# Reading an antibody interface with a Spo0E family phosphatase

The target is a Bacillus protein of the Spo0E family of aspartyl-phosphate phosphatases, or possibly one domain of it. Its site is mostly helical, with leucines set among lysines, histidines and glutamates. The binder is an antibody Fv, numbered sequentially along each chain.

Target sequence: MLMAKLNDLIENKKLKLVELVKKHGFSHTKVLHLSQEIDKLINKYMIIKKEPYNSRVQSEQIHKINKENNLII

Starting design: VH: EVHLLESGGNLVQPGGSLRLSCAASGFIIDLAGMSWVRQAPGKGLEWVSGVWALSDGTDYADAVKGRFTITRDNSKNTLYLQMNSLRAEDTAIYYCAKEEILGSWDYFDSWGQGTLVTVSS VL: DIQMTQSPSSLSASVGDRVTITCQASQDIKDDLAWYQQKPGKAPELRIYDADTLQTGVPSRFSGSGSGTDFTFTISSLQPEDIATYYCQQDYNAPWTFGPGTKVDIK

A model of the two together, with the target as the first chain:
Amino acid sequence: MLMAKLNDLIENKKLKLVELVKKHGFSHTKVLHLSQEIDKLINKYMIIKKEPYNSRVQSEQIHKINKENNLII
Amino acid sequence: EVHLLESGGNLVQPGGSLRLSCAASGFIIDLAGMSWVRQAPGKGLEWVSGVWALSDGTDYADAVKGRFTITRDNSKNTLYLQMNSLRAEDTAIYYCAKEEILGSWDYFDSWGQGTLVTVSS
Amino acid sequence: DIQMTQSPSSLSASVGDRVTITCQASQDIKDDLAWYQQKPGKAPELRIYDADTLQTGVPSRFSGSGSGTDFTFTISSLQPEDIATYYCQQDYNAPWTFGPGTKVDIK
Repeated sequence: MLMAKLNDLIENKKLKLVELVKKHGFSHTKVLHLSQEIDKLINKYMIIKKEPYNSRVQSEQIHKINKENNLII
Repeated sequence: EVHLLESGGNLVQPGGSLRLSCAASGFIIDLAGMSWVRQAPGKGLEWVSGVWALSDGTDYADAVKGRFTITRDNSKNTLYLQMNSLRAEDTAIYYCAKEEILGSWDYFDSWGQGTLVTVSS
Repeated sequence: DIQMTQSPSSLSASVGDRVTITCQASQDIKDDLAWYQQKPGKAPELRIYDADTLQTGVPSRFSGSGSGTDFTFTISSLQPEDIATYYCQQDYNAPWTFGPGTKVDIK
């Protein structure tokens, strides 16, 4: 479930990035910031997918947040 | 449900300091751009400061640069505004505001109830 | 900094009237404009983003239009619960700036 929500977030941001580039051009600050957000999310996704120990540690952090009534992602 | 709850507003003398808090629930605060927006009594809305999504990057309105510091504590899901060298013109209701998460939009889709800061001698 | 202006500063209208508020930006902001409703004693609430897109749950009597520097917010049939001050806000470049607001009252 965490991986699916993270993937949906990444894919939705990629769609918004295409829209922003069409509206504002590649050099606009909004495009830069969104691109950096996507890169950070992809890195989180790849760490969880490829490194089960790191995924367990991140899952424990997410369970702590959920225990305090905060949502994943 | 997204909820933002501000606290820390108080009466303070000019030159004083105050720290505002905004407790967030219903979302992971690191995923959203977050801002403080203030409203002087009987006046309009004025953006004060913001922190970017998934970043330590911050921006400040000219009126508060060097006096105010915005920080985010992801472990507490809380946004802060440290206000130093307070002036009478800083008197306002201070709102915590959340940017939309899915895009890199800098409009505010959720707001707290606000906390009143009064700077008076 | 991008300066935002609004017209009129206030208006009074009857229930059922069409209400139009305008907002102008000091430079081209594409469609990067939001409209907020602030009821007396309450926090602002997002109504429209990207100039013409209704936020989820917003009644269809609200609409927005425009691009570039000139924007319009419309309430097609004013209701008593629409008494509020309305603000435009550009989200093209920081610092994020708001218009001065338009106060809407019922006659």

At the outset, the heavy chain lies against target L9, K16, L20, H33, L34, E37 and L41, while light-chain aspartates pair with target K23 and K30. Each variant is compared with the baseline, the best design so far. All structures and outcomes here are model predictions, and experiments might show otherwise.

## 1. Heavy W105->F

Heavy W105, in CDR-H3, rests against target K16 and L20. Does W105->F leave affinity intact?

Predicted affinity actually increases, and this variant becomes the baseline. Phenylalanine keeps the contact with target K16 but leaves L20, while heavy L102 gains a backbone hydrogen bond to target K13. The smaller ring may let the loop settle more comfortably.

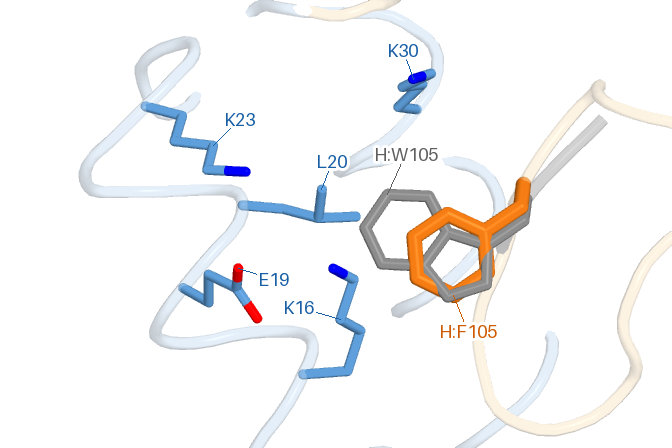
Heavy W105->F near target K16 and L20, with the old side chain gray, the new one orange and target residues blue. The close-ups each come from a single predicted structure, whose polar contacts are dashed; only those that persist from model to model count as bonds in the text.

## 2. Heavy S104->E

Next door, heavy S104 touches target L34. Is S104->E likely to gain or lose affinity?

It is predicted to lose a great deal, so serine stays. The glutamate cannot be placed reliably, which leaves the cause uncertain, though a long, charged side chain may fit poorly beside a leucine.

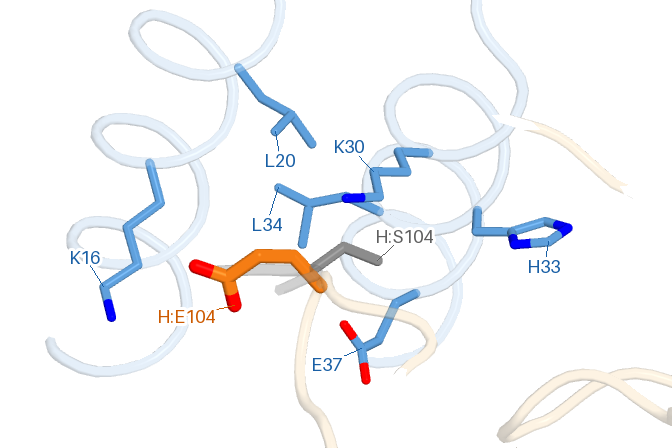
Heavy S104->E among target L20, L34 and E37.

## 3. Heavy L102->Q and Y107->G

In CDR-H3, heavy L102 has a backbone hydrogen bond to target K13, and heavy Y107 has no lasting target contact. Could L102->Q with Y107->G weaken the interaction?

That is unlikely: the pair is predicted to strengthen it, and both enter the baseline. Glutamine hydrogen-bonds to target N12, while the new glycine stays out of contact. Heavy G103 now makes a backbone bond to target K13, and heavy W52 and S104 reach target T29 and K16, respectively. The loop seems to reseat, but either substitution could be responsible.

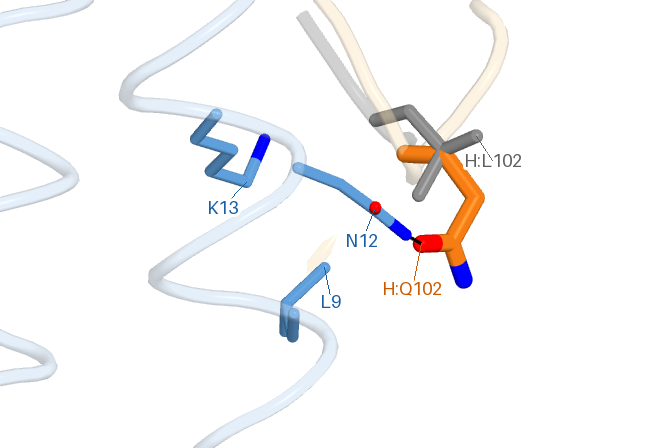
Heavy L102->Q beside target L9, N12 and K13.

## 4. Heavy A53->E

Heavy A53, in CDR-H2, sits against target E37. What would A53->E do to complex formation?

Complex formation is predicted to be strongly disfavoured, and alanine remains. The glutamate still presses against target E37, bringing two negative charges together. Repulsion is the likely cost.

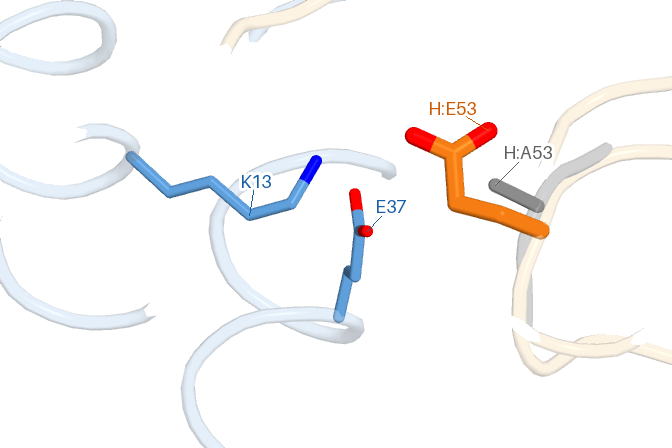
Heavy A53->E near target K13 and E37.

## 5. Heavy I28->Y, S55->D and S104->Y

Heavy I28 in CDR-H1 grazes target I72, heavy S55 in CDR-H2 grazes target K40, and heavy S104 now leans on target K16. Does affinity survive I28->Y, S55->D and S104->Y together?

No, predicted affinity drops, and the baseline stands. Yet heavy Y28 meets target N69, heavy D55 forms a salt bridge with target K40, and heavy Y104 lies against target L20 and L34. Meanwhile heavy F105 trades its backbone bond to target K30 for packing, and light D50 loses a salt bridge to target K23. Perhaps the bulk at heavy 104 displaces its neighbours.

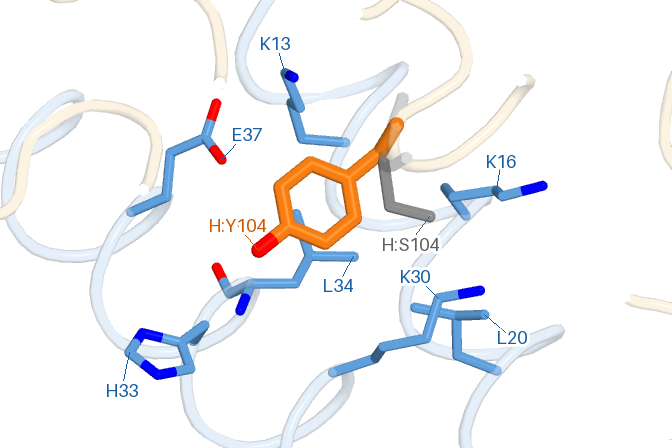
Heavy S104->Y among target K16, L20 and L34.

## 6. Light Y92->F

Light Y92, in CDR-L3, lies against target H24 and H28, with a backbone hydrogen bond to the latter. Should Y92->F gain or lose affinity?

Probably neither; predicted affinity holds, and the baseline keeps tyrosine. Phenylalanine makes the same contacts, although light D50 loses its salt bridge to target K23. The hydroxyl appears dispensable.

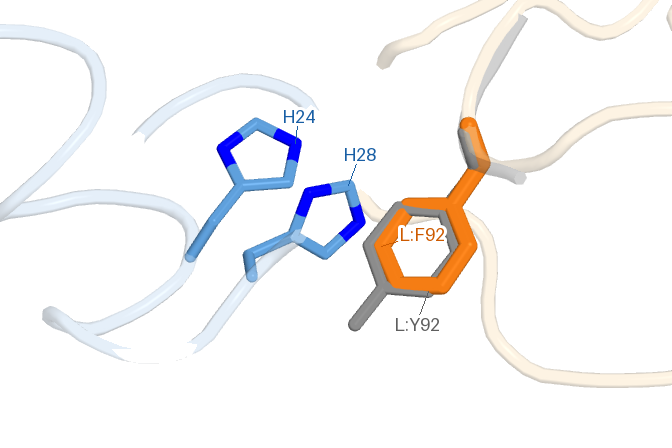
Light Y92->F beside target H24 and H28.

## 7. Heavy L31->N and S55->G

Heavy L31, in CDR-H1, now only brushes target L9 and L41, as heavy S55 brushes target K40. Could L31->N with S55->G weaken the interaction?

Yes, the predicted weakening is large, and neither is kept. Asparagine just reaches target K44, and glycine remains at the edge of target K40. Such faint contacts do not explain the loss. Removing a hydrophobic side chain near two leucines may matter, as may loosening CDR-H2 with glycine.

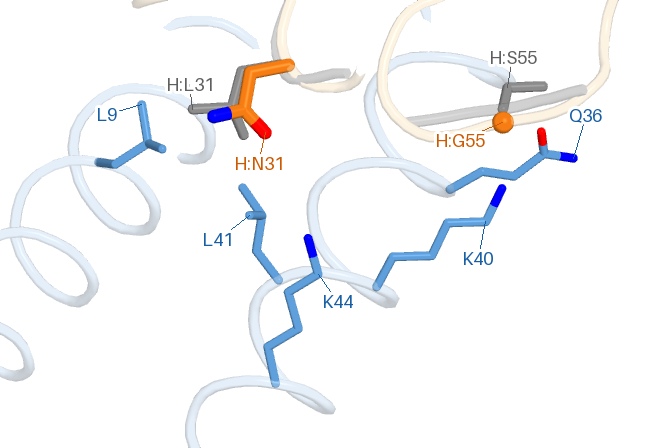
Heavy L31->N and S55->G near target L9, K40, L41 and K44.

## 8. Heavy L31->K

Consider the same heavy leucine, lightly touching target L9 and L41. How would L31->K alone affect complex formation?

It is predicted to be strongly disfavoured, so the baseline is unchanged. Lysine only skims target L9, and light D50 moves clear of target E19, neither of which accounts for much. Plausibly, a charge is costly beside this hydrophobic patch, where it finds no partner.

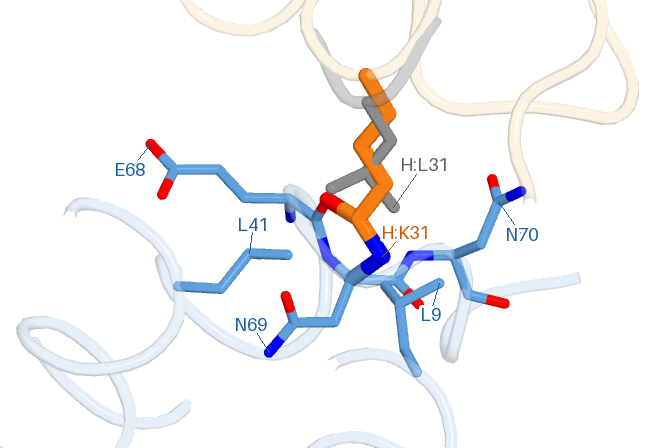
Heavy L31->K near target L9, L41 and E68.

## 9. Heavy Q102->P, G103->P and F105->L

Heavy Q102 hydrogen-bonds to target N12, while heavy G103 and F105 make backbone bonds to target K13 and K30. Do Q102->P, G103->P and F105->L leave affinity intact?

No, computed affinity falls, and the variant is set aside. All three bonds vanish, leaving these residues only a glancing contact between heavy P102 and target L9. New light-chain contacts with target K23 evidently do not compensate. Proline restricts the backbone and lacks an amide hydrogen, so two in succession may distort CDR-H3.

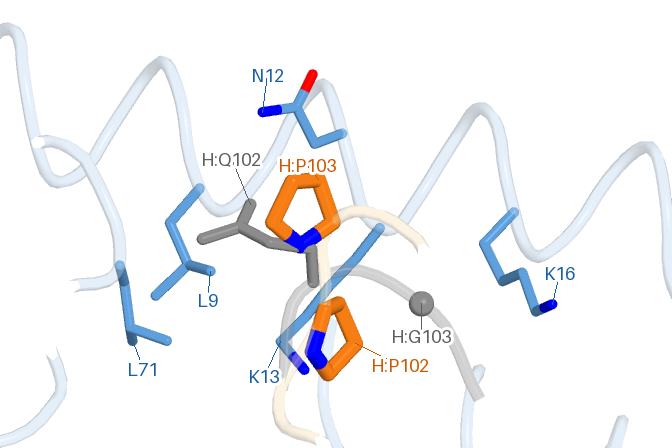
Heavy Q102->P and G103->P near target L9, N12 and K13.

## 10. Heavy W52->R, L54->P and Q102->L

In CDR-H2, heavy W52 covers target T29 and H33, while heavy L54 touches target E37 and L41 and makes a backbone bond to K40. Heavy Q102 bonds to target N12. Would W52->R, L54->P and Q102->L gain or lose affinity?

A large loss is predicted, and none is retained. Arginine keeps only target H33, proline loses target L41 and the backbone bond, and heavy A53 leaves target E37. The new leucine contacts target N12 and K13. Since leucine served here in earlier baselines, disruption of CDR-H2 is the likelier cause.

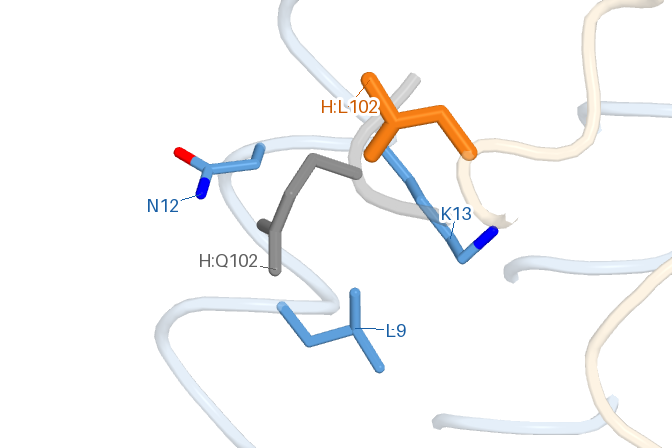
Heavy Q102->L beside target L9, N12 and K13.

## 11. Heavy L31->Y and G103->R, light Y92->T

Heavy L31 skims target L9 and L41, heavy G103 makes a backbone bond to target K13, and light Y92 rests on target H24 and H28. Could heavy L31->Y and G103->R with light Y92->T weaken the interaction?

On the contrary, it is predicted to strengthen, and all three join the baseline. Heavy Y31 nestles among target L9, L41, K44, E68 and I73, hydrogen-bonding to E68. Heavy R103 lies along target N12 and the like-charged K16, forming a salt bridge with E19. Light T92 keeps only the backbone bond to target H28, and heavy S104 gains hydrogen bonds to target K13 and E37.

Tyrosine may fill a hydrophobic patch that asparagine and lysine suit poorly, but its share of the gain cannot be separated from the others.

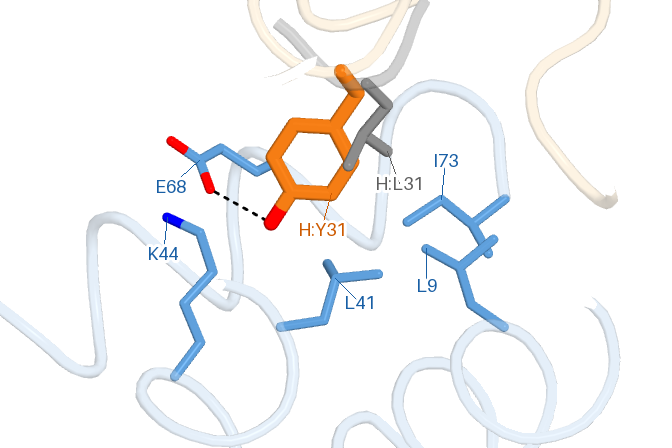
Heavy L31->Y among target L9, L41, K44, E68 and I73.

## 12. Light K30->Q and D32->L

In CDR-L1, light K30 touches target K23 and H24. Light D32 forms salt bridges with target K23 and K30 and a hydrogen bond with H24. What should light K30->Q and D32->L do to complex formation?

They are predicted to disfavour it, so both are dropped. Glutamine bonds to the backbone of target K23, and leucine lies against target K23 and H24. This probably cannot replace the aspartate's two salt bridges.

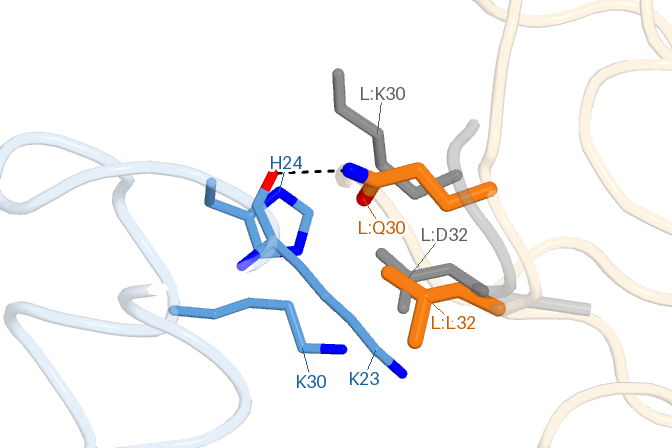
Light K30->Q and D32->L near target K23, H24 and K30.

## 13. Heavy W52->S

Heavy W52 now spans target T29, K30 and H33. Does W52->S preserve affinity?

No, modelled affinity drops, and tryptophan stays. Serine scarcely reaches target H33 and misses the other two. Because this substitution comes alone, it offers clearer evidence that the broad ring supplies useful packing.

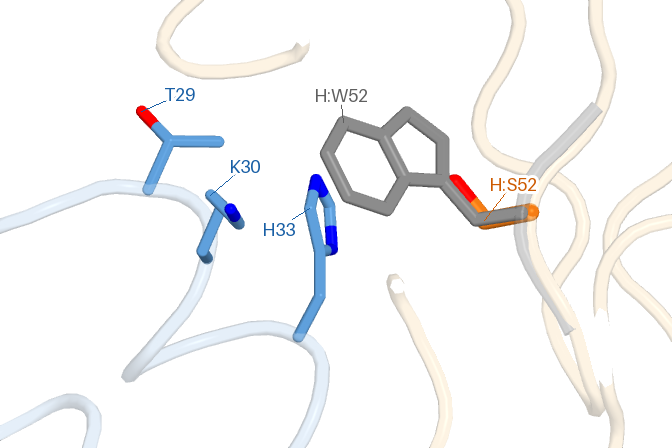
Heavy W52->S beside target T29, K30 and H33.

## 14. Heavy G26->N and light D32->R

Heavy G26, in CDR-H1, grazes target L71 and I72, while light D32 bridges target K23 and K30. Are heavy G26->N and light D32->R likely to gain or lose affinity?

They are predicted to lose heavily, and the baseline holds. Asparagine makes only faint contact with target L71. Arginine finds a salt bridge with target E19 and touches L20 and H24, but sits near the positive target K16 and K30. Reversing the charge among these lysines is the probable cause.

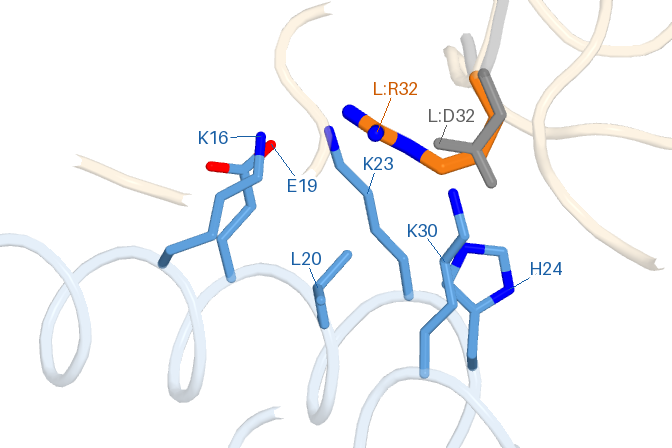
Light D32->R among target K16, E19, K23 and K30.

## 15. Heavy L54->R, R103->D and D106->L

Heavy L54 rests on target E37 and L41. In CDR-H3, heavy R103 pairs with target E19, and heavy D106 with target K16. Could L54->R, R103->D and D106->L weaken the interaction?

Yes, weaker binding is expected, and none carries forward. Heavy R54 keeps the leucine's contacts. Heavy D103 takes over the salt bridge to target K16, which heavy L106 hardly reaches, so two bridges become one. Hydrogen bonds from heavy Q102 to target N12 and heavy S104 to target E37 also disappear. The thinner polar network may explain the decline.

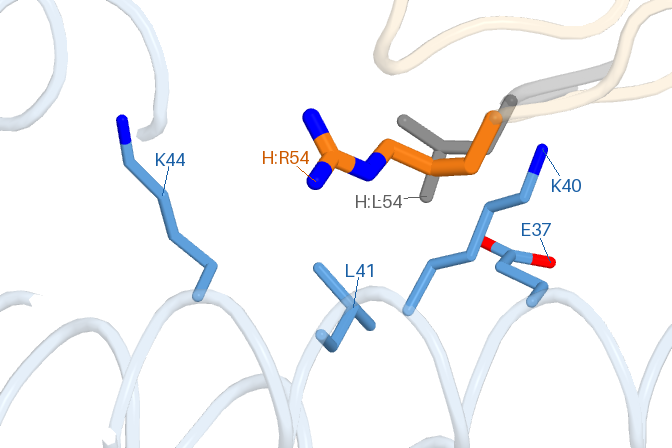
Heavy L54->R near target E37, K40 and L41.

## 16. Heavy S104->W and light D32->N

Heavy S104 hydrogen-bonds to target K13 and E37, and light D32 engages target K23, H24 and K30. How would heavy S104->W with light D32->N affect complex formation?

It is predicted to be strongly disfavoured, so neither is adopted. Tryptophan contacts target L20, K30 and L34 and still bonds to E37, but heavy R103 loses target K16 and E19. Asparagine retains the bond to target H24 and neither salt bridge. Both crowding and lost charge may contribute.

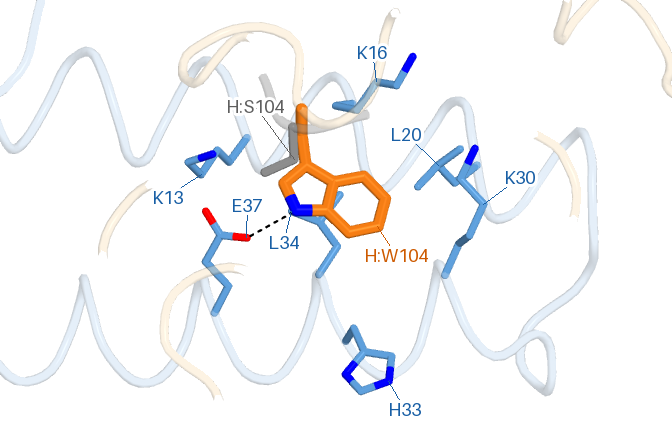
Heavy S104->W among target L20, K30, L34 and E37.

## 17. Light N93->S

Light N93, in CDR-L3, hydrogen-bonds to target H28. Does N93->S leave affinity intact?

Yes, predicted affinity is about the same, and the baseline keeps asparagine. Serine makes no lasting contact, and heavy W52 slips off target K30. Apparently neither lost contact contributes much.

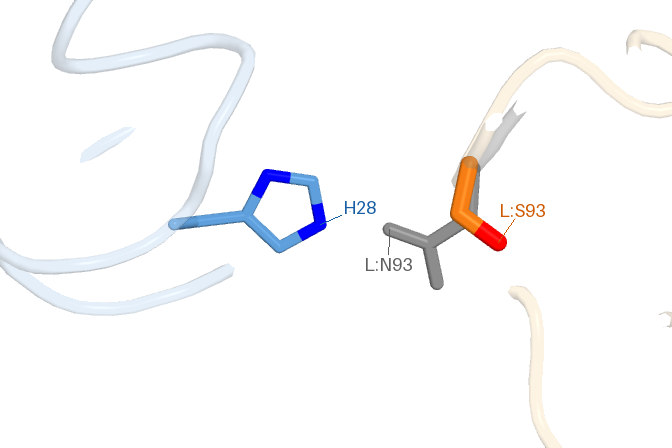
Light N93->S beside target H28.

## What the target wants

The best design comes from variant 11 and is predicted to bind far better than the start. It carries heavy L31->Y, L102->Q, G103->R, W105->F and Y107->G, plus light Y92->T.

Final design: VH: EVHLLESGGNLVQPGGSLRLSCAASGFIIDYAGMSWVRQAPGKGLEWVSGVWALSDGTDYADAVKGRFTITRDNSKNTLYLQMNSLRAEDTAIYYCAKEEIQRSFDGFDSWGQGTLVTVSS VL: DIQMTQSPSSLSASVGDRVTITCQASQDIKDDLAWYQQKPGKAPELRIYDADTLQTGVPSRFSGSGSGTDFTFTISSLQPEDIATYYCQQDTNAPWTFGPGTKVDIK

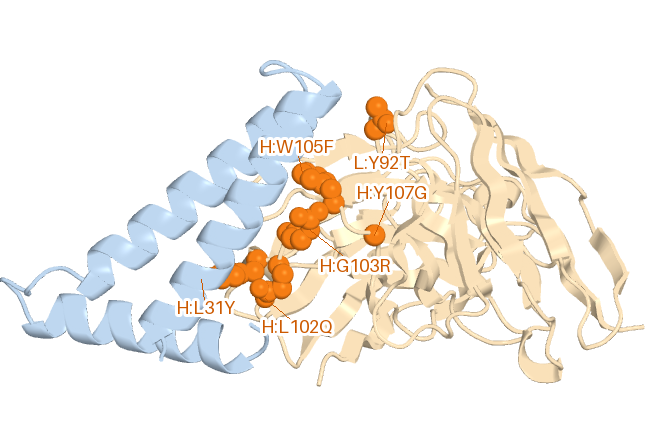
The final complex, with the target pale blue, the binder pale orange and side chains that differ from the start as orange spheres.

The predictions favour aromatic side chains at three heavy positions: tyrosine at 31, between target L9, L41 and E68; tryptophan at 52, over target T29 and H33; and phenylalanine rather than tryptophan at 105. They also favour keeping heavy A53 and L54 against target E37, and a small serine at heavy 104. Heavy Q102, R103 and D106 supply polar partners for target N12, E19 and K16, though their support comes only from combined substitutions.

On the light chain, the predictions favour negative charge facing target K23 and K30, supplied by light D31, D32 and D91. Light 92 and 93 appear more tolerant of change.

They argue against glutamate at heavy 53, lysine or probably asparagine at heavy 31, large or charged side chains at heavy 104, prolines in the contacting heavy loops, and removing the charge of light D32. Extra contacts seem to help only when they outweigh the interactions they displace.